Interviewer: The target is a MarR family transcriptional regulator from Moraxellaceae: MKSNSNSNSIVDKWGETSCSLGWVAIPTLLLFSQKELSITASEMNILMNLVAHWWEKSKKPFPSQGAIAYRTGLSIKTVQRSLGSLEKKGLISKTPTPRSNFLTRGRNMYDLSPLVSRLSEVSEKVLEDMTSRKNMVTYDGK

The starting design is a 63-residue minibinder: EEEIMWDEVDLRAYKRLIANGRNPEEFFSKPPEELTPEQLAILRREKEEALAEYREEMRRRRQ

Where do they meet?

Designer: The binder's first helix lies along target S64, Y70, I76 and Q80. Its second helix and the following loop reach target R71, A67 and F62, and its third helix meets target F102 and L103. All structures and binding effects here are computed, not measured, and may be mistaken.

Interviewer: Call the best design so far the parent. In helix 3, binder K47 rests against target F102 and hydrogen-bonds to the backbone of F102 and L103. Does K to L at position 47 improve binding?

Designer: No, predicted binding is worse. Leucine touches both target residues, but its side chain cannot hydrogen-bond, which probably explains the loss. The parent stays.

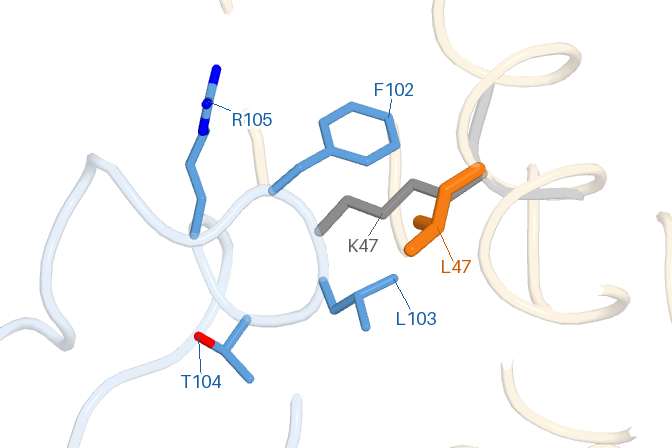
K to L at position 47 beside target F102 and L103, with the old side chain gray, the new orange and target residues blue. Only one of the repeated predictions is pictured each time, with dashes for its possible hydrogen bonds; the text counts only contacts that most of the models share.

Interviewer: Binder K15, in helix 1, touches target Y70. Tell me what K to H at position 15 does to affinity, together with K to F at position 47, the backbone-bonding lysine.

Designer: The pair sharply lowers predicted affinity. The binder has no reliable placement, so I can't describe new contacts. Phenylalanine cannot replace lysine's hydrogen bonds, but either mutation could contribute.

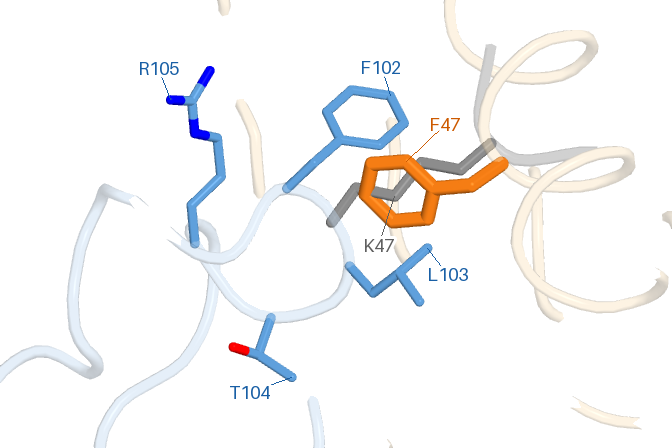
K to F at position 47, with target F102, L103, T104 and R105.

Interviewer: In helix 3, E48 contacts target F102 and L51 grazes it. How would E to D at position 48 with L to K at position 51 change the interaction?

Designer: It likely wouldn't, by the prediction. D48 still reaches the ring, K51 remains marginal, and binder P31 picks up target W55. Both positions seem tolerant, but neither mutation is kept.

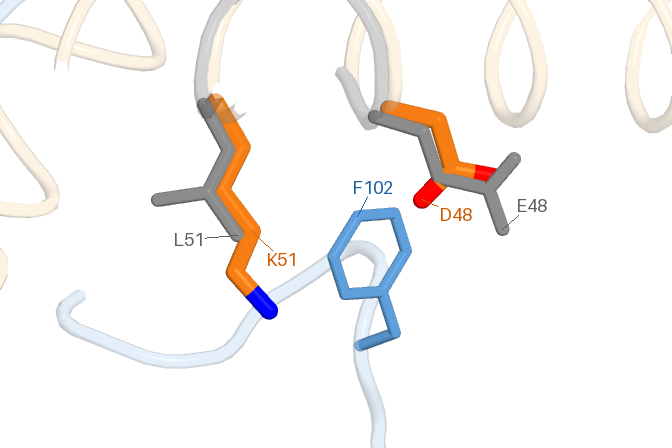
E to D at position 48 and L to K at position 51, with target F102.

Interviewer: Binder loop residue N23 has no lasting contact. Would N to M at position 23 be a step backward, combined with L to N at position 51, on the fringe of target F102?

Designer: Yes, modelled binding worsens. M23 reaches target L21 and N51 stays peripheral, while binder E25 loses its packing against target R71. That loss may matter, but the mutations aren't separated.

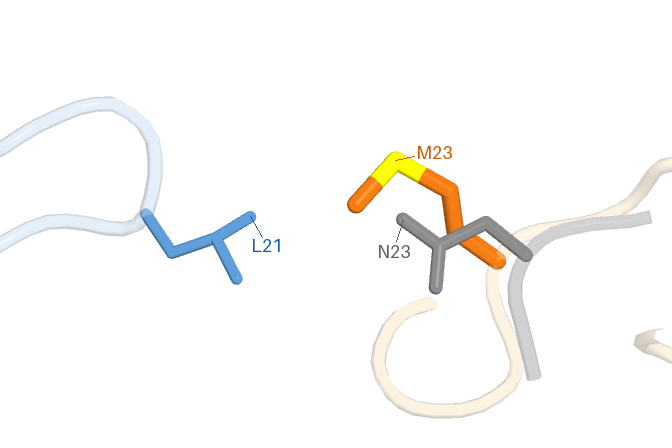
N to M at position 23, with target L21.

Interviewer: E25 in helix 2 forms a salt bridge with target R71, and loop residue P32 nestles against target F62, L103 and T104. True or false: E to R at position 25 with P to E at position 32 loosens binding.

Designer: True, it is predicted to bind less tightly, with no dependable arrangement. Arginine may repel target R71, and glutamate may suit proline's largely nonpolar spot poorly.

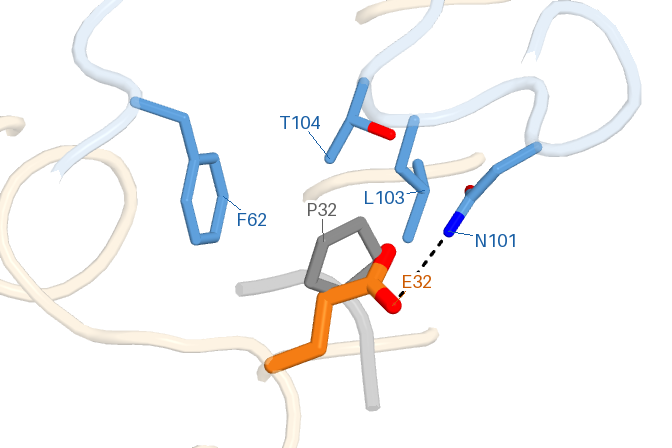
P to E at position 32, with target F62, N101, L103 and T104.

Interviewer: E1, at the binder's tip, has no regular target partner. Is binding better with E to Q at position 1?

Designer: No, it is computed to be about the same. Glutamine finds no partner either, so this charge seems unimportant.

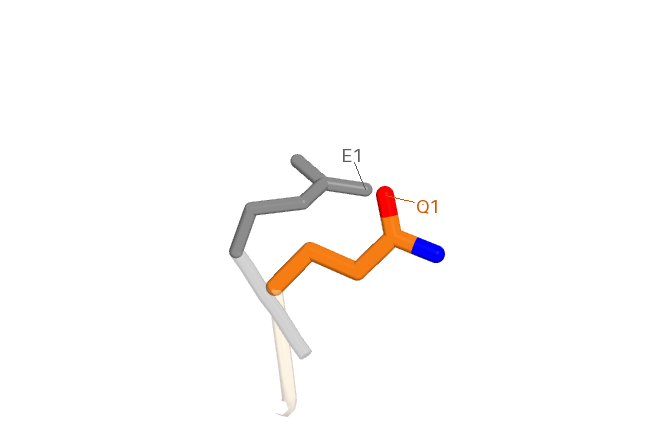
E to Q at position 1, with no target residue near enough to draw.

Interviewer: Binder loop residue P31 leans on target F62. What does P to A at position 31 do to affinity?

Designer: It leaves predicted affinity essentially unchanged. Alanine only brushes F62, and binder P32 loses that contact. Binder F28 trades its contact with target A67 for a backbone hydrogen bond to target R107, perhaps compensating.

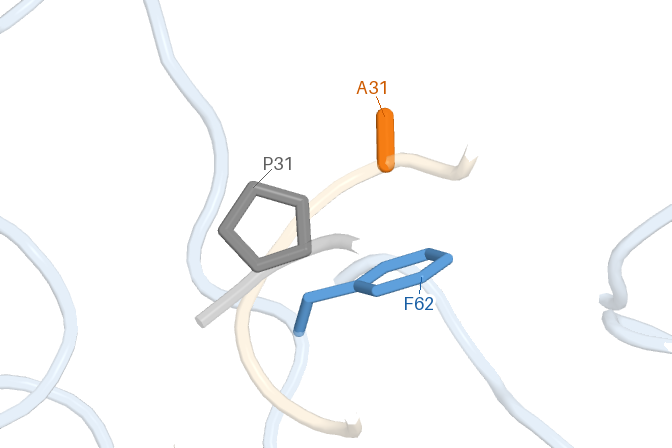
P to A at position 31, with target F62.

Interviewer: Back to binder K15, lying against target Y70. How would K to F at position 15 change the interaction?

Designer: It would be expected to weaken it. Phenylalanine still meets Y70, but binder D10 loses its hydrogen bond to target S64. The bulky ring may nudge helix 1.

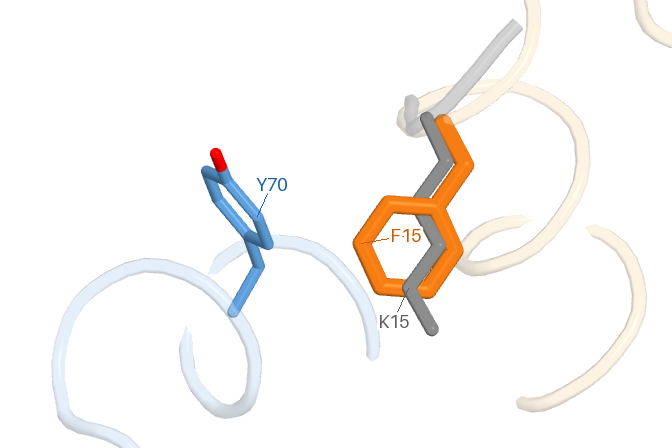
K to F at position 15, with target Y70.

Interviewer: W6 in helix 1 covers target F102, R105 and G106. Would W to E at position 6 set the binder back?

Designer: No, the prediction is more like standing still. Glutamate forms salt bridges with target R99 and R105 and still touches G106. Charge pairing plausibly makes up for the lost aromatic contact. The parent keeps W6.

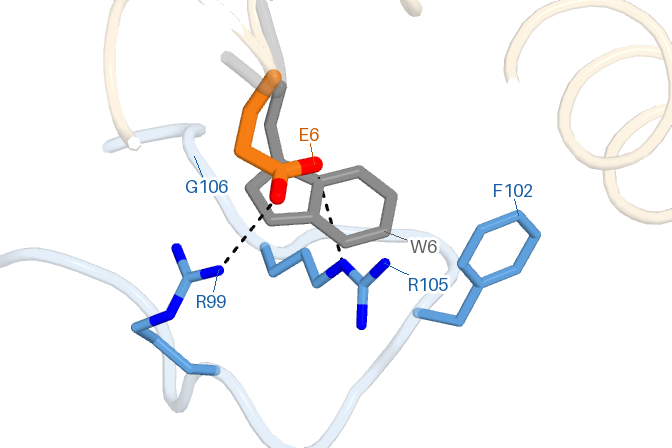
W to E at position 6, with target R99, F102, R105 and G106.

Interviewer: Y14 in helix 1 sits against target A67 and Y70, while K47 bonds to the target backbone. True or false: Y to F at position 14 with K to L at position 47 binds less tightly than the parent.

Designer: True, as modelled. F14 keeps both partners, while L47 touches target F102 and L103 without hydrogen bonds. That leucine is unfavorable alone, so it could account for the decline.

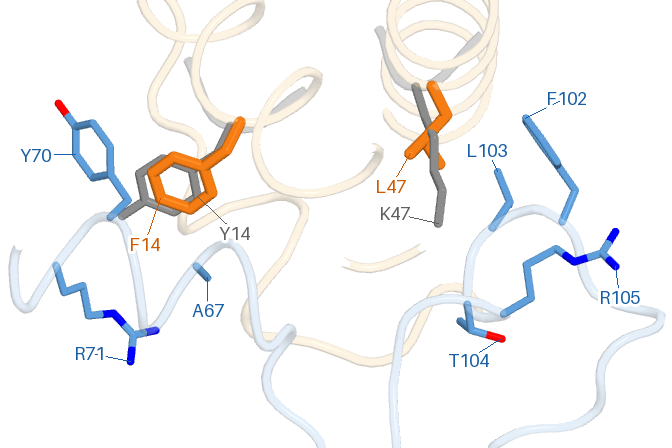
Y to F at position 14 and K to L at position 47, with target A67, Y70, F102 and L103.

Interviewer: In helix 1, D10 hydrogen-bonds to target S64, and L11 fits against target G66, Y70 and I76. Does D to Q at position 10 with L to I at position 11 bind better?

Designer: No, far worse in the prediction, with no trustworthy placement. A longer polar group or a beta-branched side chain might spoil a close fit, but I can't apportion blame.

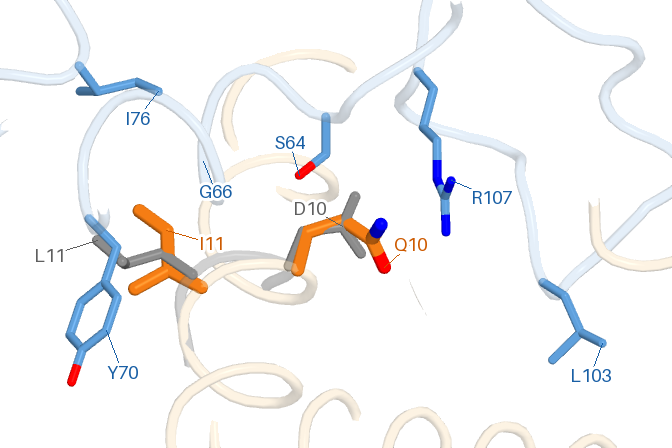
D to Q at position 10 and L to I at position 11, with target S64, G66, Y70 and I76.

Interviewer: L40 in helix 3 just skims target L103. Tell me what L to A at position 40 does to affinity.

Designer: Computed affinity stays about level. Alanine is similarly marginal, suggesting that the leucine adds little. The starting design remains the parent.

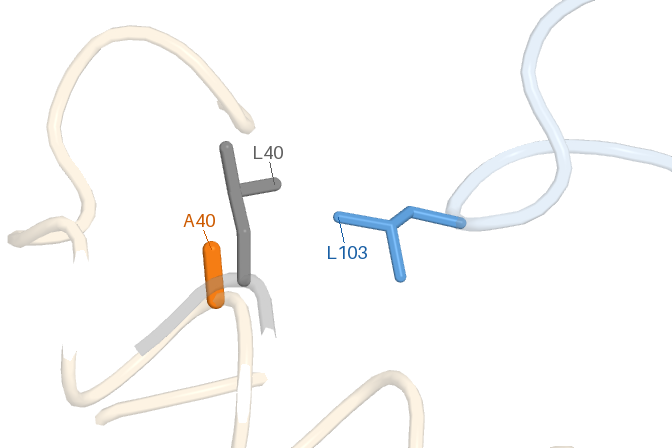
L to A at position 40, with target L103.

Interviewer: Binder M5, just before helix 1, makes no consistent contact. How would M to D at position 5 change the interaction?

Designer: It is predicted to strengthen it. Aspartate hydrogen-bonds to target Q80, already a partner of binder D7. Elsewhere, binder F28 gains a backbone bond to target R107, and binder F28 and P32 shed some packing. Similar shifts accompany the neutral alanine at position 31, so the Q80 bond is the likelier cause. This design becomes the parent.

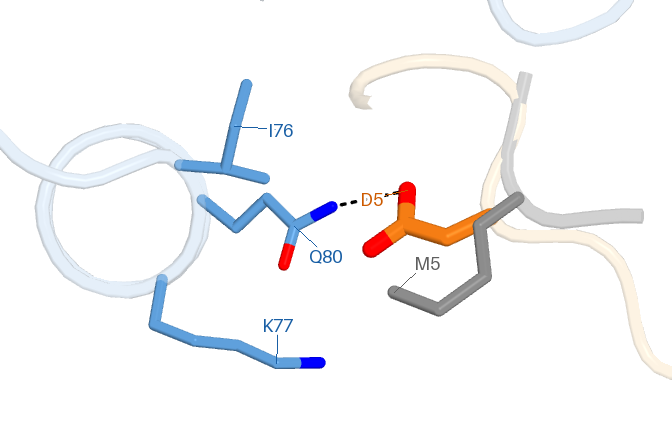
M to D at position 5, with target I76, K77 and Q80.

Interviewer: With D5 in place, binder E1 still lacks a partner. Would E to Q at position 1 be a step backward now?

Designer: No, expected binding hardly moves. Glutamine again makes no lasting contact, and the parent keeps E1.

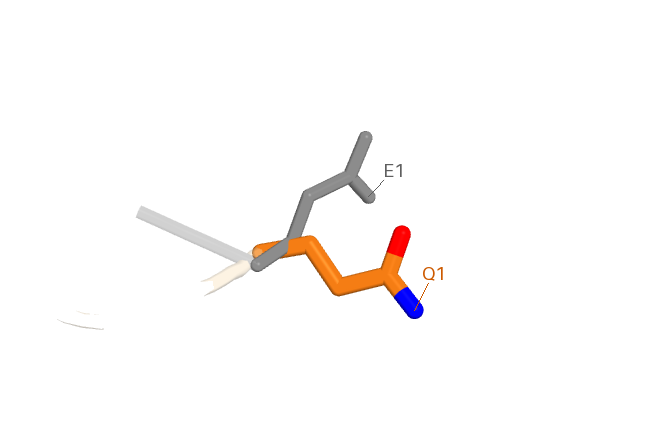
E to Q at position 1, with no target residue within drawing range.

Interviewer: Binder loop residue R22 has no settled contact, while K47 holds the backbone of target F102 and L103. True or false: R to Y at position 22 with K to M at position 47 weakens binding.

Designer: True, according to the prediction. Y22 stays unengaged, and M47 touches both target residues without bonding. Methionine approximates lysine's shape, so the missing amino group is my main suspect.

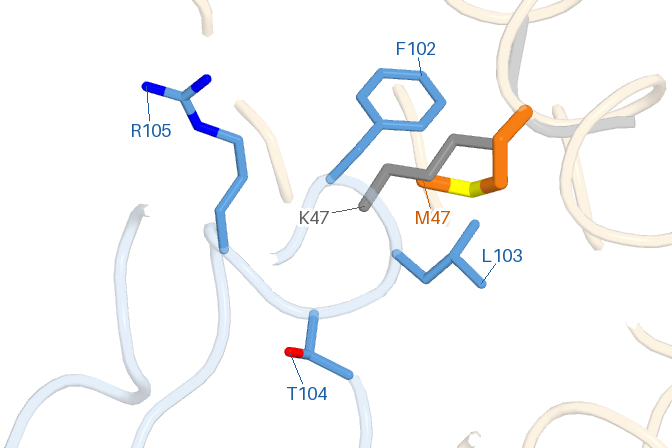
K to M at position 47, with target F102, L103, T104 and R105.

Interviewer: Does the binder do better with Y to V at position 14 and K to F at position 47, replacing the ring against target A67 and Y70 and that same lysine?

Designer: No, modelled binding is far worse. The binder shifts, with V14 meeting target G66 and F47 meeting target R105 and G106. Binder D5 loses its bond to target Q80. Changing supports on two helices probably unseats it.

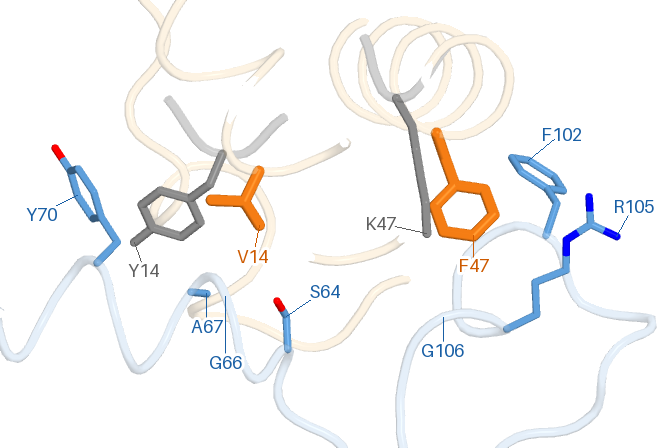
Y to V at position 14 and K to F at position 47, with target G66, Y70, R105 and G106.

Interviewer: D7 in helix 1 touches target Q65 and I76 and bonds to Q80. What happens to affinity with D to H at position 7, plus K to E at position 47, the backbone contact?

Designer: Predicted affinity falls. H7 hydrogen-bonds to target Q65, Q80 and the G106 backbone, but binder D5 loses its bond, and E47 cannot donate lysine's. Those losses may outweigh the gains; histidine's own effect is unknown.

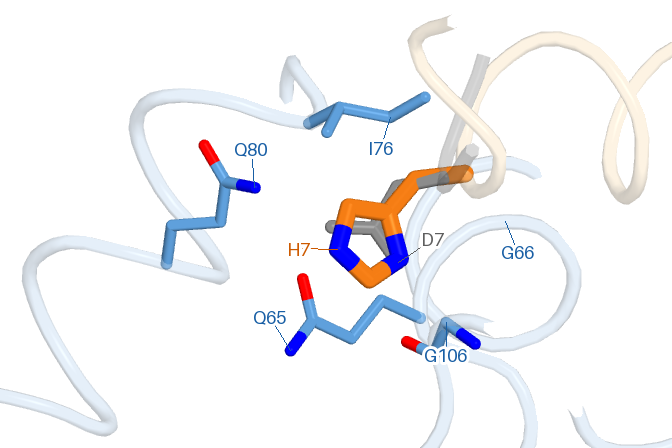
D to H at position 7, with target Q65, I76, Q80 and G106.

Interviewer: F28 in helix 2 touches target S64 and makes a backbone bond to target R107, while Y14 meets target A67 and Y70. How would Y to F at position 14 with F to W at position 28 change things?

Designer: They would greatly weaken the computed interaction. F14 keeps its partners, but W28 loses both and only grazes target H53 and A67. Contacts along helix 1 slip too. Tryptophan may be too large, though it isn't tested alone.

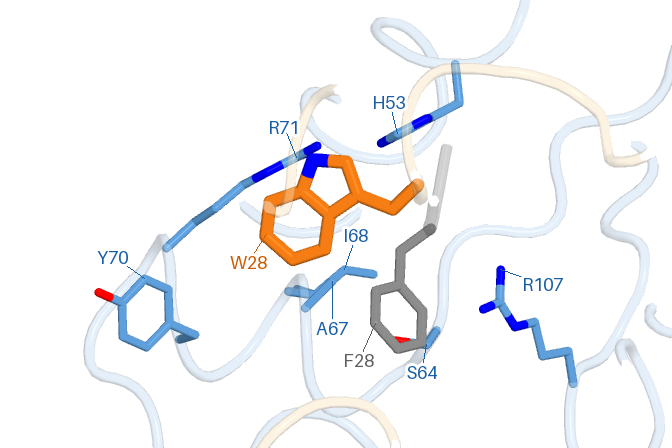
F to W at position 28, with target H53, S64, A67 and R107.

Interviewer: E8 in helix 1 contacts target I76, and L43 in helix 3 contacts target L103. Would E to K at position 8 with L to F at position 43 be a step backward?

Designer: No, a predicted step forward, and both are kept. K8 scarcely reaches target I76, while F43 sits against target L103, which binder P32 also regains. A salt bridge between binder E34 and target K59 disappears. Fuller packing around L103 could explain the gain, but the charge reversal may contribute.

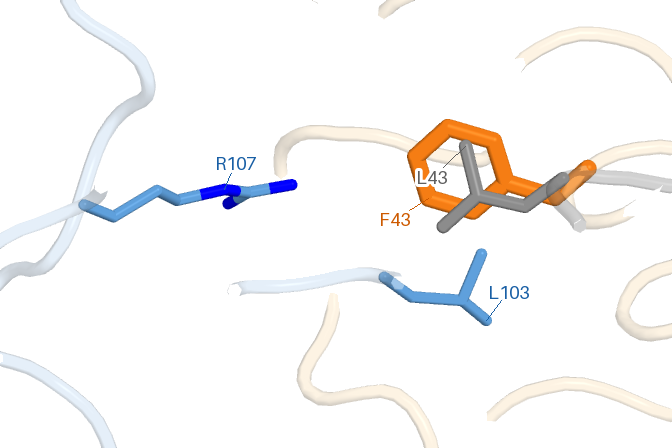
L to F at position 43, with target L103 and R107.

Interviewer: Which design is best overall?

Designer: The one carrying D5, K8 and F43, predicted to bind far better than the start: EEEIDWDKVDLRAYKRLIANGRNPEEFFSKPPEELTPEQLAIFRREKEEALAEYREEMRRRRQ

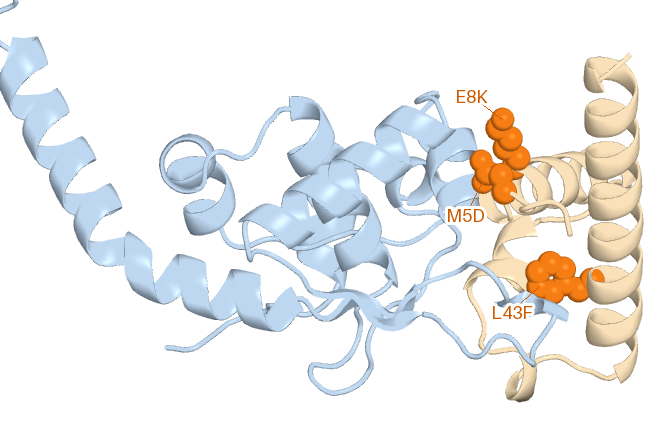
The final complex, with the target pale blue, the binder pale orange and the changed side chains as orange spheres.

Interviewer: What does this target want from a binder?

Designer: The predictions favor short hydrogen-bonding side chains, with binder D5 and D7 facing target Q80 and D10 facing target S64. Binder L11, Y14, K15 and I18 supply nonpolar surface around target Y70, and acidic E25 pairs with target R71. Binder F28 fits against target S64, while P32 and F43 offer nonpolar rings to target L103. Lysine is favored at position 47, apparently for its bonds to the target backbone, since every design replacing it fares worse.

They also argue against phenylalanine at position 15. From paired mutations only, they suggest caution about enlarging binder F28, shrinking Y14, reshaping D10 and L11, or altering charge at positions 25 and 32. Binder positions 1, 6, 31, 40 and 48 tolerate the substitutions tried, with little predicted gain or loss.